The target is the efflux RND transporter permease subunit from Bacteria; the sequence shown may be a single domain of it.

Target sequence: PDITDNQVLVITTTPGLGAPDVERFVTIPVEQATRNIPGIKEQRSFSRFGLSLVTIVFNDQTDVYWARQQVSERLILVQQEIPKG

Starting minibinder, the first template: NVQILPMFKKGAPAEPSRLDESMPDEEVIRRLAKQILFMAESLSKEEARRKLERLERMMESQVEDAEKEGESESAIKALKDLLKKIREIKKKYQ

Here is the predicted structure of the unmutated complex.
């Protein structure tokens, strides 16, 4: 199979939050917090099974360890904004 | 309790990396399982075990929550299928 660019899949669970609210209160905030990281080629997301699934695709030239750090830093802030149940 | 798990992958296989809303539940679960396996294969054995254990706990909690809240039977089945696949992958790293 073909090999893709560097990617990050962000899986988020929010016990106590109904499936329709996951997109609004989890998925969109995760996208918004991460979409301005330099080097992103594409970002995809959807919510299914009560899970938030955000895929972040980086350009080939983006350093993997730097990208990990950037995503992790933005996600710390998002975690405080997401409903805790 | 909110749980966020970033899974970093370099050079993942193209076909299972694509997930979209039009896919049936079974296909989404299959592709997620492949992505999880690829992530685990790209890590040290100890790190893969830790991430898989965390992912297992996240999915167990989500299944329990879905059952309490009366989510659809198909959603609960999909989550249980994903949990089963995660457990199968985890056995490789014990």
């Amino acid at each position: 199979p073909d090999i893709t660019d560097n990617q990050v899949l962000v899986i988020t669970t929010t016990p106590g939050l109904g499936a329709p609210d996951v997109e609004r209160f989890v998925t969109i905030p995760v996208e918004q917090a991460t979409r301005n990281i330099p080097g992103i080629k594409e970002q995809r997301s959807f919510s299914r099974f009560g899970l938030s699934l955000v895929t972040i695709v980086f350009n080939d030239q983006t350093d993997v360890y730097w990208a990990r750090q950037q995503v992790s830093e933005r996600l710390i802030l998002v975690q405080q904004e997401i409903p805790k149940g | 309790n909110v749980q966020i798990l970033p899974m970093f992958k370099k050079g993942a296989p193209a076909e299972p990396s694509r997930l979209d809303e039009s896919m049936p539940d079974e296909e989404v679960i299959r592709r997620l399982a492949k992505q999880i396996l690829f992530m685990a294969e790209s890590l040290s054995k100890e790190e893969a075990r830790r991430k898989l254990e965390r992912l297992e706990r996240m999915m167990e909690s989500q299944v329990e929550d879905a059952e309490k809240e009366g989510e659809s039977e198909s959603a609960i089945k999909a989550l249980k299928d994903l949990l089963k696949k995660i457990r199968e992958i985890k056995k490789k790293y014990q």

Every structure and every binding outcome below is computed, not measured: the outcomes rest on how favorable the interfaces look in predicted complexes.

## D20E and L32F

The first mutant carries two mutations. D20E lengthens an acidic side chain in a binder loop, where Asp20 lies near the target's Phe46 and Arg48 without a steady contact. L32F replaces a leucine on the binder's first helix that packs against the target's Leu53.

Due to D20E and L32F, the predicted interaction is severely undermined, and the template stays as it was. The model no longer places the mutant reliably on the target, so no new contacts can be read at either position. One possible reason is that the bulkier, aromatic Phe32 fits poorly where leucine met Leu53, but the pair of mutations leaves this untested.

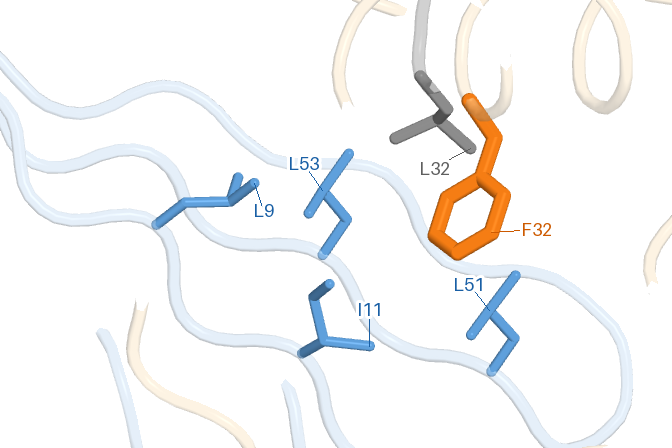
Close-up of L32F, with the old side chain in gray, the new one in orange and the target's Leu9, Ile11, Leu51 and Leu53 in blue. Here and below, any dashes link polar atoms that lie close in one sampled model; the text follows the consensus of the predictions, so the two can differ.

## D65S

This mutant has one mutation, on the binder's second helix. Asp65 packs against the target's Pro15, and its side chain hydrogen-bonds to the backbone of Gly16.

Against the target, D65S makes for a better binder by prediction, and it becomes part of the template. Ser65 keeps both contacts. Elsewhere, the binder's Gln62 gains a hydrogen bond to the backbone of the target's Thr14, while the binder's Met7 loses its packing on Leu9 and Ile11. Serine probably suits this spot because it is small and polar enough to hold the same hydrogen bond without burying a negative charge.

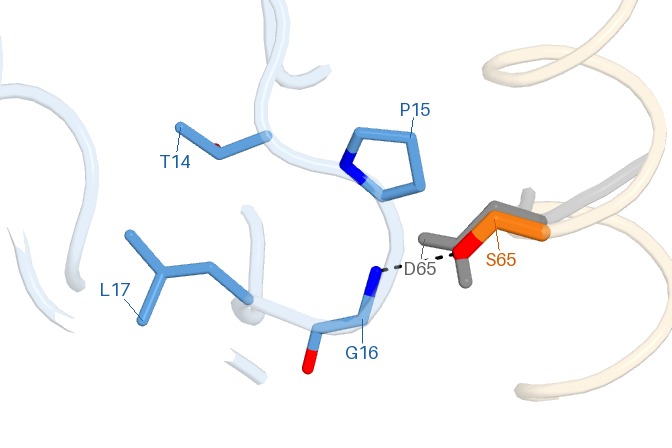
Close-up of D65S beside the target's Thr14, Pro15, Gly16 and Leu17.

## P6M and F8L

Both mutations fall on the binder's first strand, which pairs with a strand of the target. In the template, Pro6 packs on the target's Leu75, and Phe8 packs on Val8 and Arg68.

Our calculations indicate that P6M and F8L together are neutral toward complex formation with the target, so the template is unchanged. Met6 reaches much further than proline, touching Val8, Arg68, Val71, Ser72 and Leu75, whereas Leu8 moves its packing to Val64. At the same time, the binder's Arg18 loses a salt bridge with the target's Glu42. The new hydrophobic contacts may simply be offset by that lost charge pair.

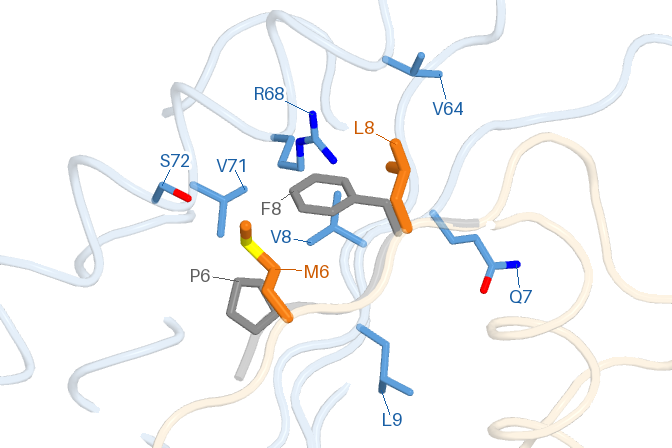
Close-up of P6M and F8L near the target's Gln7, Val8, Leu9, Val64, Arg68, Val71 and Ser72.

## P6V and K9M

Position 6 changes again, this time alongside position 9. Pro6 still packs on the target's Leu75. Lys9 pairs with the target's Gln7 backbone to backbone, and its side chain lies against the same residue.

Due to P6V and K9M, the predicted interaction is reinforced, and both mutations enter the template. Val6 now packs on the target's Val71. Met9 keeps the backbone pairing with Gln7 but not the side-chain packing. The gain comes despite the loss of a salt bridge between the binder's Glu47 and the target's Arg68. A plausible reason is that the strand now offers the target two uncharged, hydrophobic side chains, though the share of each mutation is unknown.

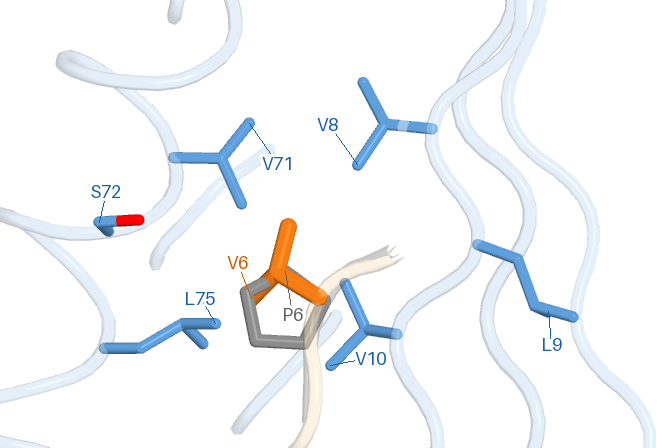
Close-up of P6V near the target's Val8, Leu9, Val10, Val71, Ser72 and Leu75.

## V2T

This single mutation lies in the loop at the start of the binder. Val2 packs on the target's Thr14 and Ile82, and its backbone hydrogen-bonds to Gln79.

Against the target, V2T makes for an essentially unchanged binder in the predictions, and the template keeps its valine. Thr2 retains the backbone hydrogen bond and the packing on Ile82 but gives up Thr14. Threonine is close to valine in size, which may be why the exchange costs so little.

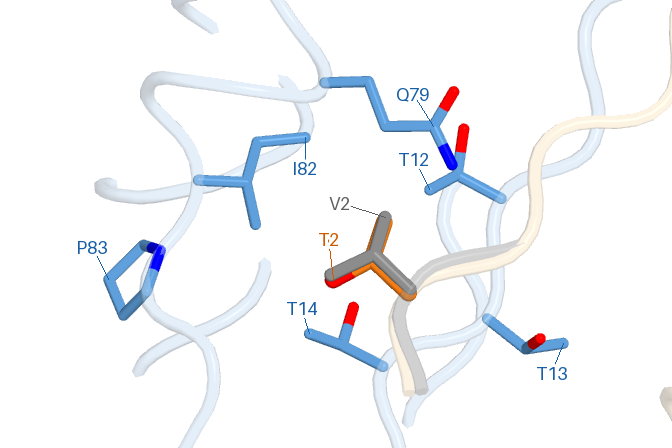
Close-up of V2T near the target's Thr12, Thr13, Thr14, Gln79, Ile82 and Pro83.

## Q3E

One residue along, Gln3 pairs backbone to backbone with the target's Thr13. Its side chain makes no listed contact. The mutation gives that side chain a negative charge.

Our calculations indicate that Q3E is neutral toward complex formation with the target, and the template does not change. Glu3 keeps the same backbone pairing. Since the contact here belongs to the backbone, the new charge probably has little to act on.

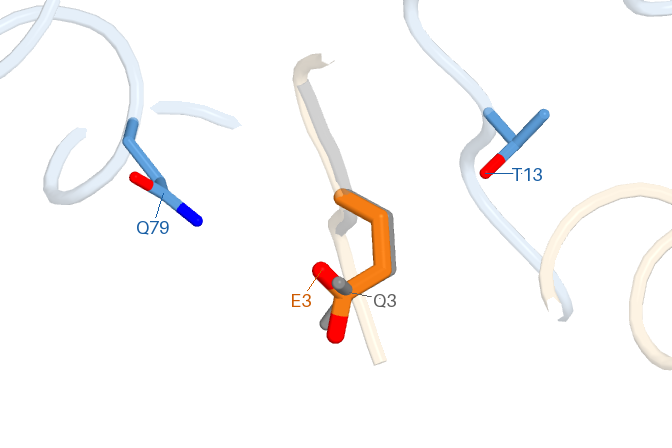
Close-up of Q3E beside the target's Thr13 and Gln79.

## S61E

Ser61 sits on the binder's second helix, near the target's Pro15 but without a firm contact. The mutation makes it larger and negatively charged.

Due to S61E, the interaction is undisturbed as far as the predictions show, and the template retains serine. Glu61 also stays only loosely near Pro15. The position appears to lie at the edge of the interface, where a longer side chain finds nothing to hold and nothing to displace.

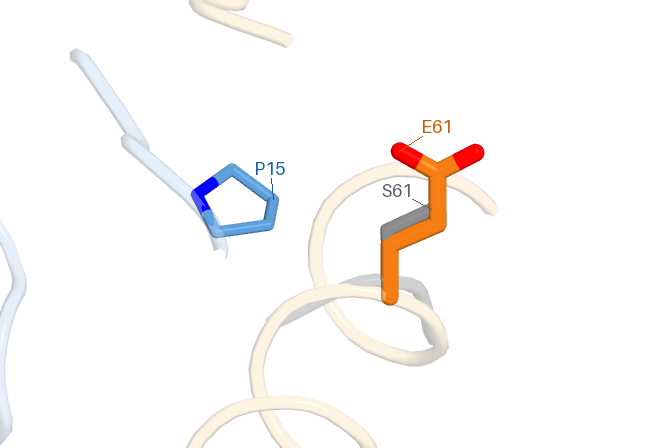
Close-up of S61E beside the target's Pro15.

## V2L and D25L

Val2 returns, now paired with a mutation on the first helix. Val2 packs on the target's Thr14 and Ile82 and has its backbone hydrogen bond to Gln79. Asp25 forms a salt bridge with the target's Arg48 and packs on Phe49.

Against the target, V2L and D25L make for a worse binder by prediction, and neither is kept. Leu2 packs more widely, on Thr12, Thr14, Val26, Gln79 and Ile82, but its backbone hydrogen bond to Gln79 disappears. Leu25 still packs on Arg48 and Phe49, without the salt bridge. The likely cost is in polar contacts, since leucine cannot answer the charge of Arg48, but the two mutations cannot be separated.

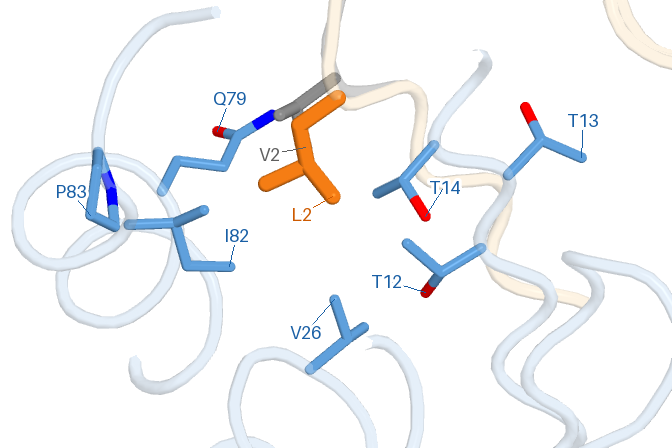
Close-up of V2L near the target's Thr12, Thr13, Thr14, Val26, Gln79, Ile82 and Pro83.

## G11Q

Gly11 lies on the binder's first strand. Its backbone pairs with that of the target's Asp5 and also hydrogen-bonds to Asn6. The mutation adds a long polar side chain.

Our calculations indicate that G11Q is neutral toward complex formation with the target, so glycine remains in the template. Gln11 preserves both backbone contacts, and its side chain adds none of its own. This suggests that the backbone does the work here and that there is room for a larger residue.

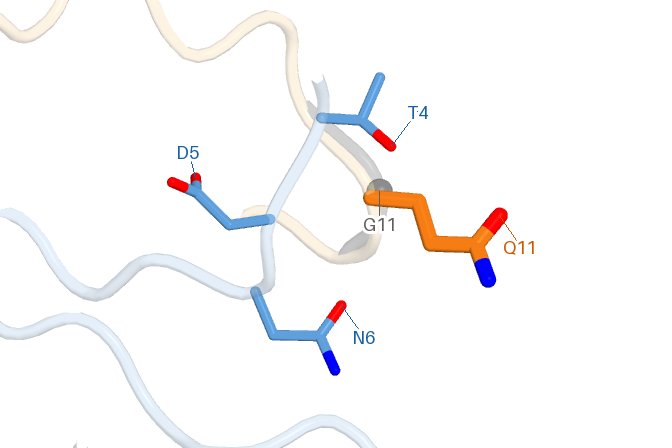
Close-up of G11Q beside the target's Thr4, Asp5 and Asn6.

## Q35K and L82E

These mutations put a charge on each of two helices. Gln35, on the first helix, is near the target's Gln7 and Leu9, and Leu82, on the third, is near Leu51. Neither makes a firm contact.

Due to Q35K and L82E, the predicted interaction is strongly undermined, and the template is left alone. Yet the new side chains make more contacts than the old: Lys35 packs on Leu9 and hydrogen-bonds to Thr55, and Glu82 forms a salt bridge with Arg48. Elsewhere, the binder's Ser17 loses a hydrogen bond to the target's Arg44. Perhaps placing charges beside the hydrophobic Leu9 and Leu51 costs more than the new polar contacts return.

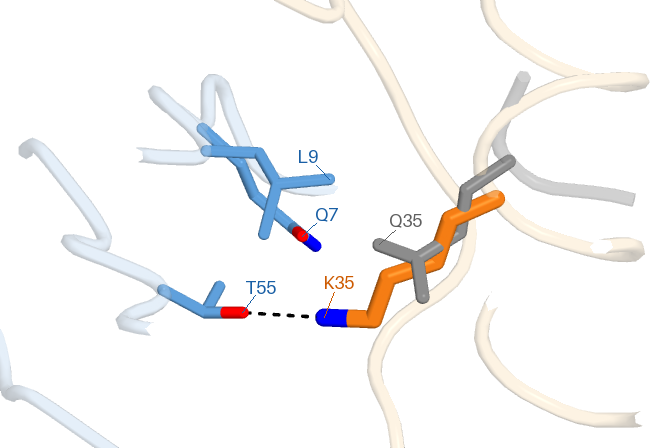
Close-up of Q35K near the target's Gln7, Leu9 and Thr55.

## R18L and E71D

Both mutations are in binder loops. Arg18 packs on the target's Arg44, although the two carry like charges. Glu71 lies near Gly18 and Ala19 without a steady contact.

Against the target, R18L and E71D make for a worse binder according to the predictions, and the template keeps Arg18 and Glu71. Leu18 still packs on Arg44, now free of the like charge, while the shorter Asp71 touches nothing steadily. The binder's Ser17 again loses its hydrogen bond to Arg44. These contacts do not clearly explain the result, because removing the like charge alone might have been expected to help.

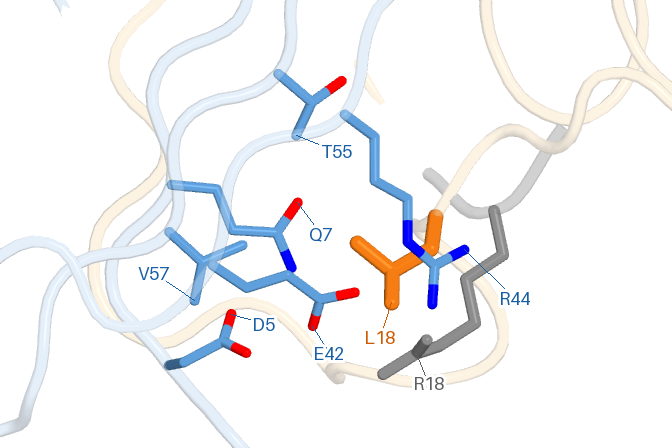
Close-up of R18L near the target's Asp5, Gln7, Glu42, Arg44, Thr55 and Val57.

## M9L and L37I

Met9 pairs backbone to backbone with the target's Gln7. Leu37, on the first helix, has no steady contact with the target. Each is exchanged for another hydrophobic residue.

Our calculations indicate that M9L and L37I are together neutral toward complex formation with the target, and the template stands. Leu9 keeps the backbone pairing and also packs on Gln7, while Ile37 remains out of contact. The likeliest reason is the similarity of the side chains, which preserves the hydrophobic character of both positions.

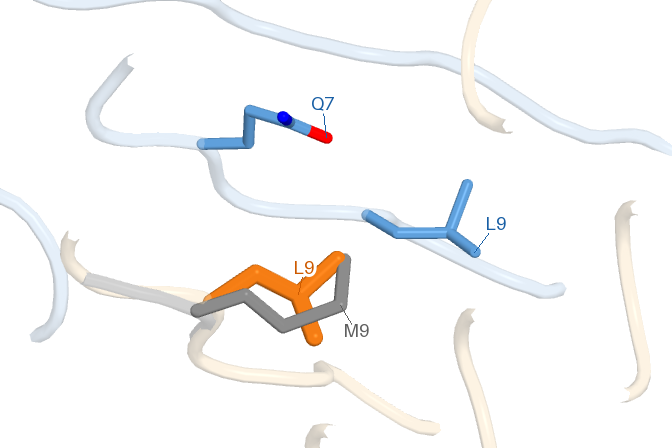
Close-up of M9L beside the target's Gln7 and Leu9.

## K10P and G11T

Two neighbors on the first strand change together. Lys10 packs on the target's Val64. Gly11 has its backbone contacts with Asp5 and Asn6.

Due to K10P and G11T, the predicted interaction is undermined, and the template keeps the original pair. Pro10 lies only loosely near Asn6, and Thr11 loses both backbone contacts. The damage spreads along the chain, as the binder's Ala12, Pro13 and Ala14 lose backbone hydrogen bonds to Asp5, Gln7 and Ile3. Proline is a reasonable suspect, since its backbone has no N–H to offer a hydrogen bond, but no mutant here tests it alone.

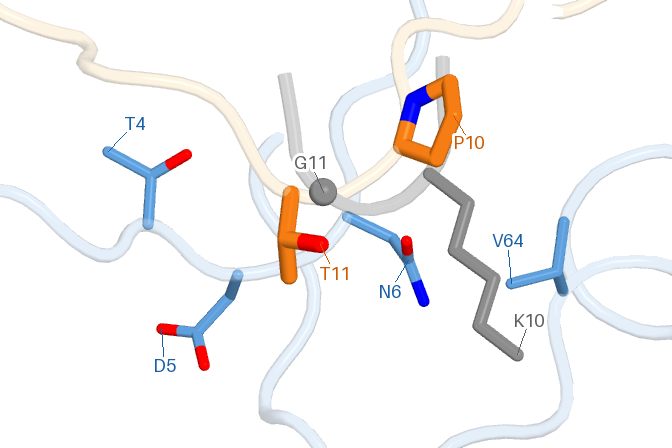
Close-up of G11T and K10P near the target's Thr4, Asp5, Asn6 and Val64.

## I4V and A14V

Ile4 packs on the target's Thr12, Leu75 and Gln79. Ala14, in the loop after the strand, pairs backbone to backbone with Ile3. One mutation trims a side chain and the other enlarges one.

Against the target, I4V and A14V make for a far worse binder by prediction, and both are dropped. Val4 no longer reaches Leu75. Val14 keeps its backbone pairing and adds packing on Ile3, Thr4 and Asp5. Elsewhere, backbone hydrogen bonds from the binder's Val2 to Gln79 and from its Glu21 to Arg48 are lost. The smaller Val4 probably fills the space by Leu75 less well, though this alone hardly accounts for so large a drop.

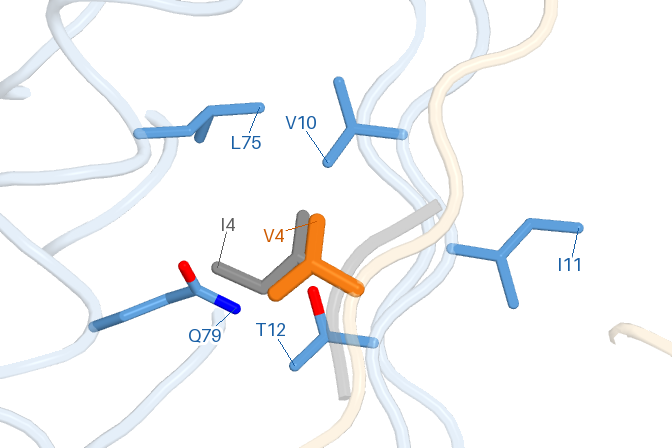
Close-up of I4V near the target's Val10, Ile11, Thr12, Leu75 and Gln79.

## M7P

Met7 is at the middle of the pairing strand. It pairs backbone to backbone with the target's Leu9 and packs on the same residue. The single mutation places a proline there.

Our calculations indicate that M7P strongly disfavors complex formation with the target, and methionine stays in the template. Pro7 nevertheless keeps both contacts with Leu9. The losses lie elsewhere: the binder's Pro13 and Ala14 give up backbone hydrogen bonds to Gln7 and Ile3, and its Leu32 no longer packs on Leu53. The contacts at position 7 therefore do not explain the result; the rigidity of proline may disturb the strand around it.

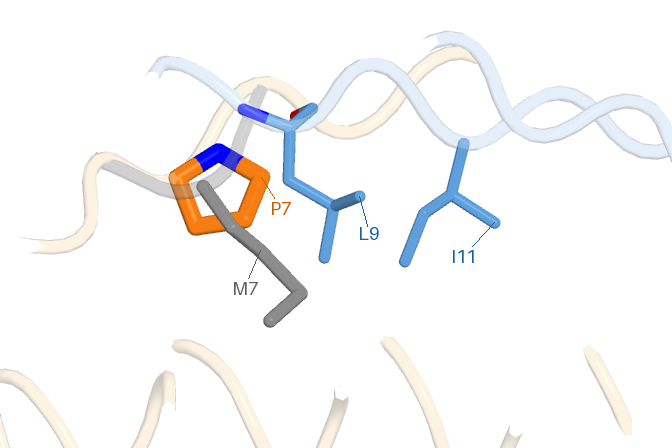
Close-up of M7P beside the target's Leu9 and Ile11.

## F8P and D25N

Phe8, the next residue on the strand, packs on the target's Val8 and Val64. Asp25, on the first helix, has its salt bridge with Arg48 and its packing on Phe49. The mutations bring a proline to one position and a neutral amide to the other.

Due to F8P and D25N, the predicted interaction is reinforced, and both mutations join the template. Pro8 packs on Val64, Tyr65 and Arg68. Asn25 hydrogen-bonds to Arg48 and still packs on Phe49. The binder's Val6 also gains packing on Arg68. It seems that a compact hydrophobic residue suits position 8 and that a neutral polar one can still hold Arg48, but the credit cannot be divided.

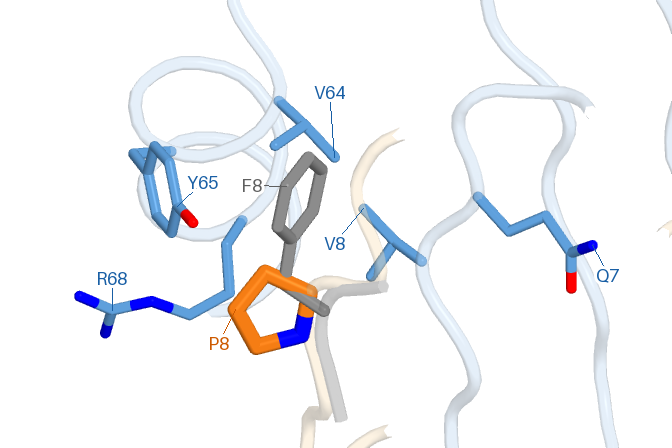
Close-up of F8P near the target's Gln7, Val8, Val64, Tyr65 and Arg68.

## V6Q and A14K

Val6 packs on the target's Arg68 and Val71. Ala14 pairs backbone to backbone with Ile3 and packs on it. Both residues become longer and more polar.

Against the target, V6Q and A14K make for a worse binder in the predictions, and the template is retained. Gln6 actually gains contacts, packing on Arg68, Val71, Ser72 and Leu75 and hydrogen-bonding to the backbone of Ser72. Lys14, however, has no steady contact left. The loss of the anchor at Ile3 may outweigh what Gln6 gains, although the mutations are not tested apart.

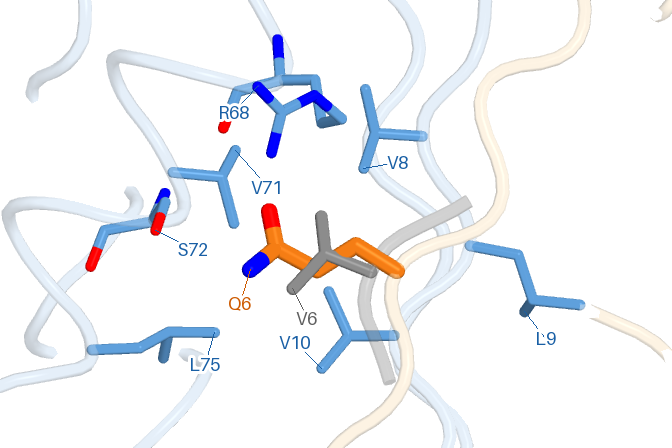
Close-up of V6Q near the target's Val8, Leu9, Val10, Arg68, Val71, Ser72 and Leu75.

## G11H and I29V

Gly11 again has its backbone contacts with the target's Asp5 and Asn6. Ile29, on the first helix, packs on Phe49. Here, one side chain grows and the other shrinks.

Our calculations indicate that G11H and I29V together are neutral toward complex formation with the target, so neither is carried forward. His11 keeps both backbone contacts, while Val29 only lies near Phe49. Other hydrophobic neighbors around Phe49 may cover for the smaller valine.

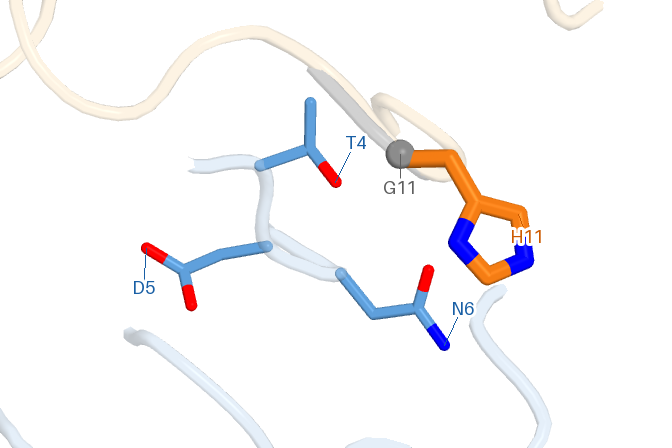
Close-up of G11H beside the target's Thr4, Asp5 and Asn6.

## The final design

The best design overall is the template formed by F8P and D25N on top of D65S, P6V and K9M. It is predicted to bind far better than the starting minibinder.

Final sequence: NVQILVMPMKGAPAEPSRLDESMPNEEVIRRLAKQILFMAESLSKEEARRKLERLERMMESQVESAEKEGESESAIKALKDLLKKIREIKKKYQ

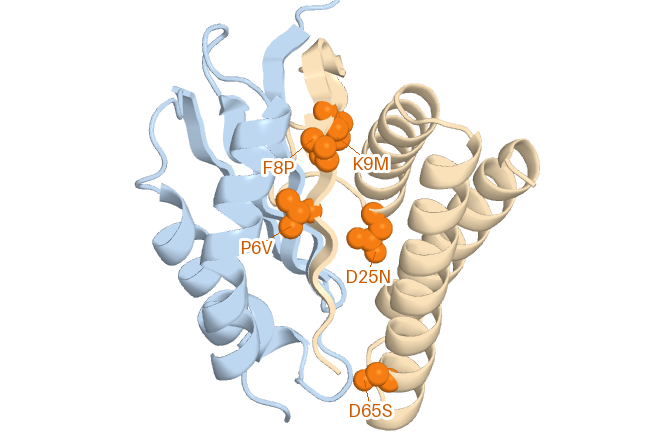
The whole final complex, with the target in pale blue, the binder in pale orange and the side chains that differ from the start shown as orange spheres.

## What this target wants from a binder

The predictions favor a binder whose first strand pairs cleanly with the target's edge, from Ile3 to Thr13. Much of that pairing is backbone work, so side chains at positions 3 and 11 are fairly free: glutamate is tolerated at 3, and glutamine or, alongside I29V, histidine at 11. Proline needs care. It accompanies a gain at position 8, but at 7 it is strongly disfavored on its own, and at 10 it appears in a mutant that loses much of the pairing.

Along the same strand, modest hydrophobic side chains look best. Valine at 6 faces Val71 and Arg68, and isoleucine at 4 reaches Leu75. More contact is not a reliable guide, since methionine and glutamine at 6 both touch more of the target without a predicted gain, each in a double mutant. Position 9 accepts methionine or leucine, and position 2 accepts valine or threonine. At 14, a small alanine that stays paired with Ile3 seems the safer choice.

On the helices, the target's Phe46, Phe49, Leu51 and Leu53 call for hydrophobic partners, supplied by Val28, Ile29, Leu32, Met59, Ala78 and Leu79. Position 25 should offer Arg48 a polar partner; asparagine is in the best design, while leucine appears in a weaker one. Position 65 wants a small, neutral hydrogen-bonding residue, and serine there is the clearest lesson because it was tested alone.

What to avoid is less certain where mutations came in pairs. The predictions advise against phenylalanine at 32, new charges at 35 and 82, and the loss of Arg18 and Glu71, without showing which member of each pair does the harm.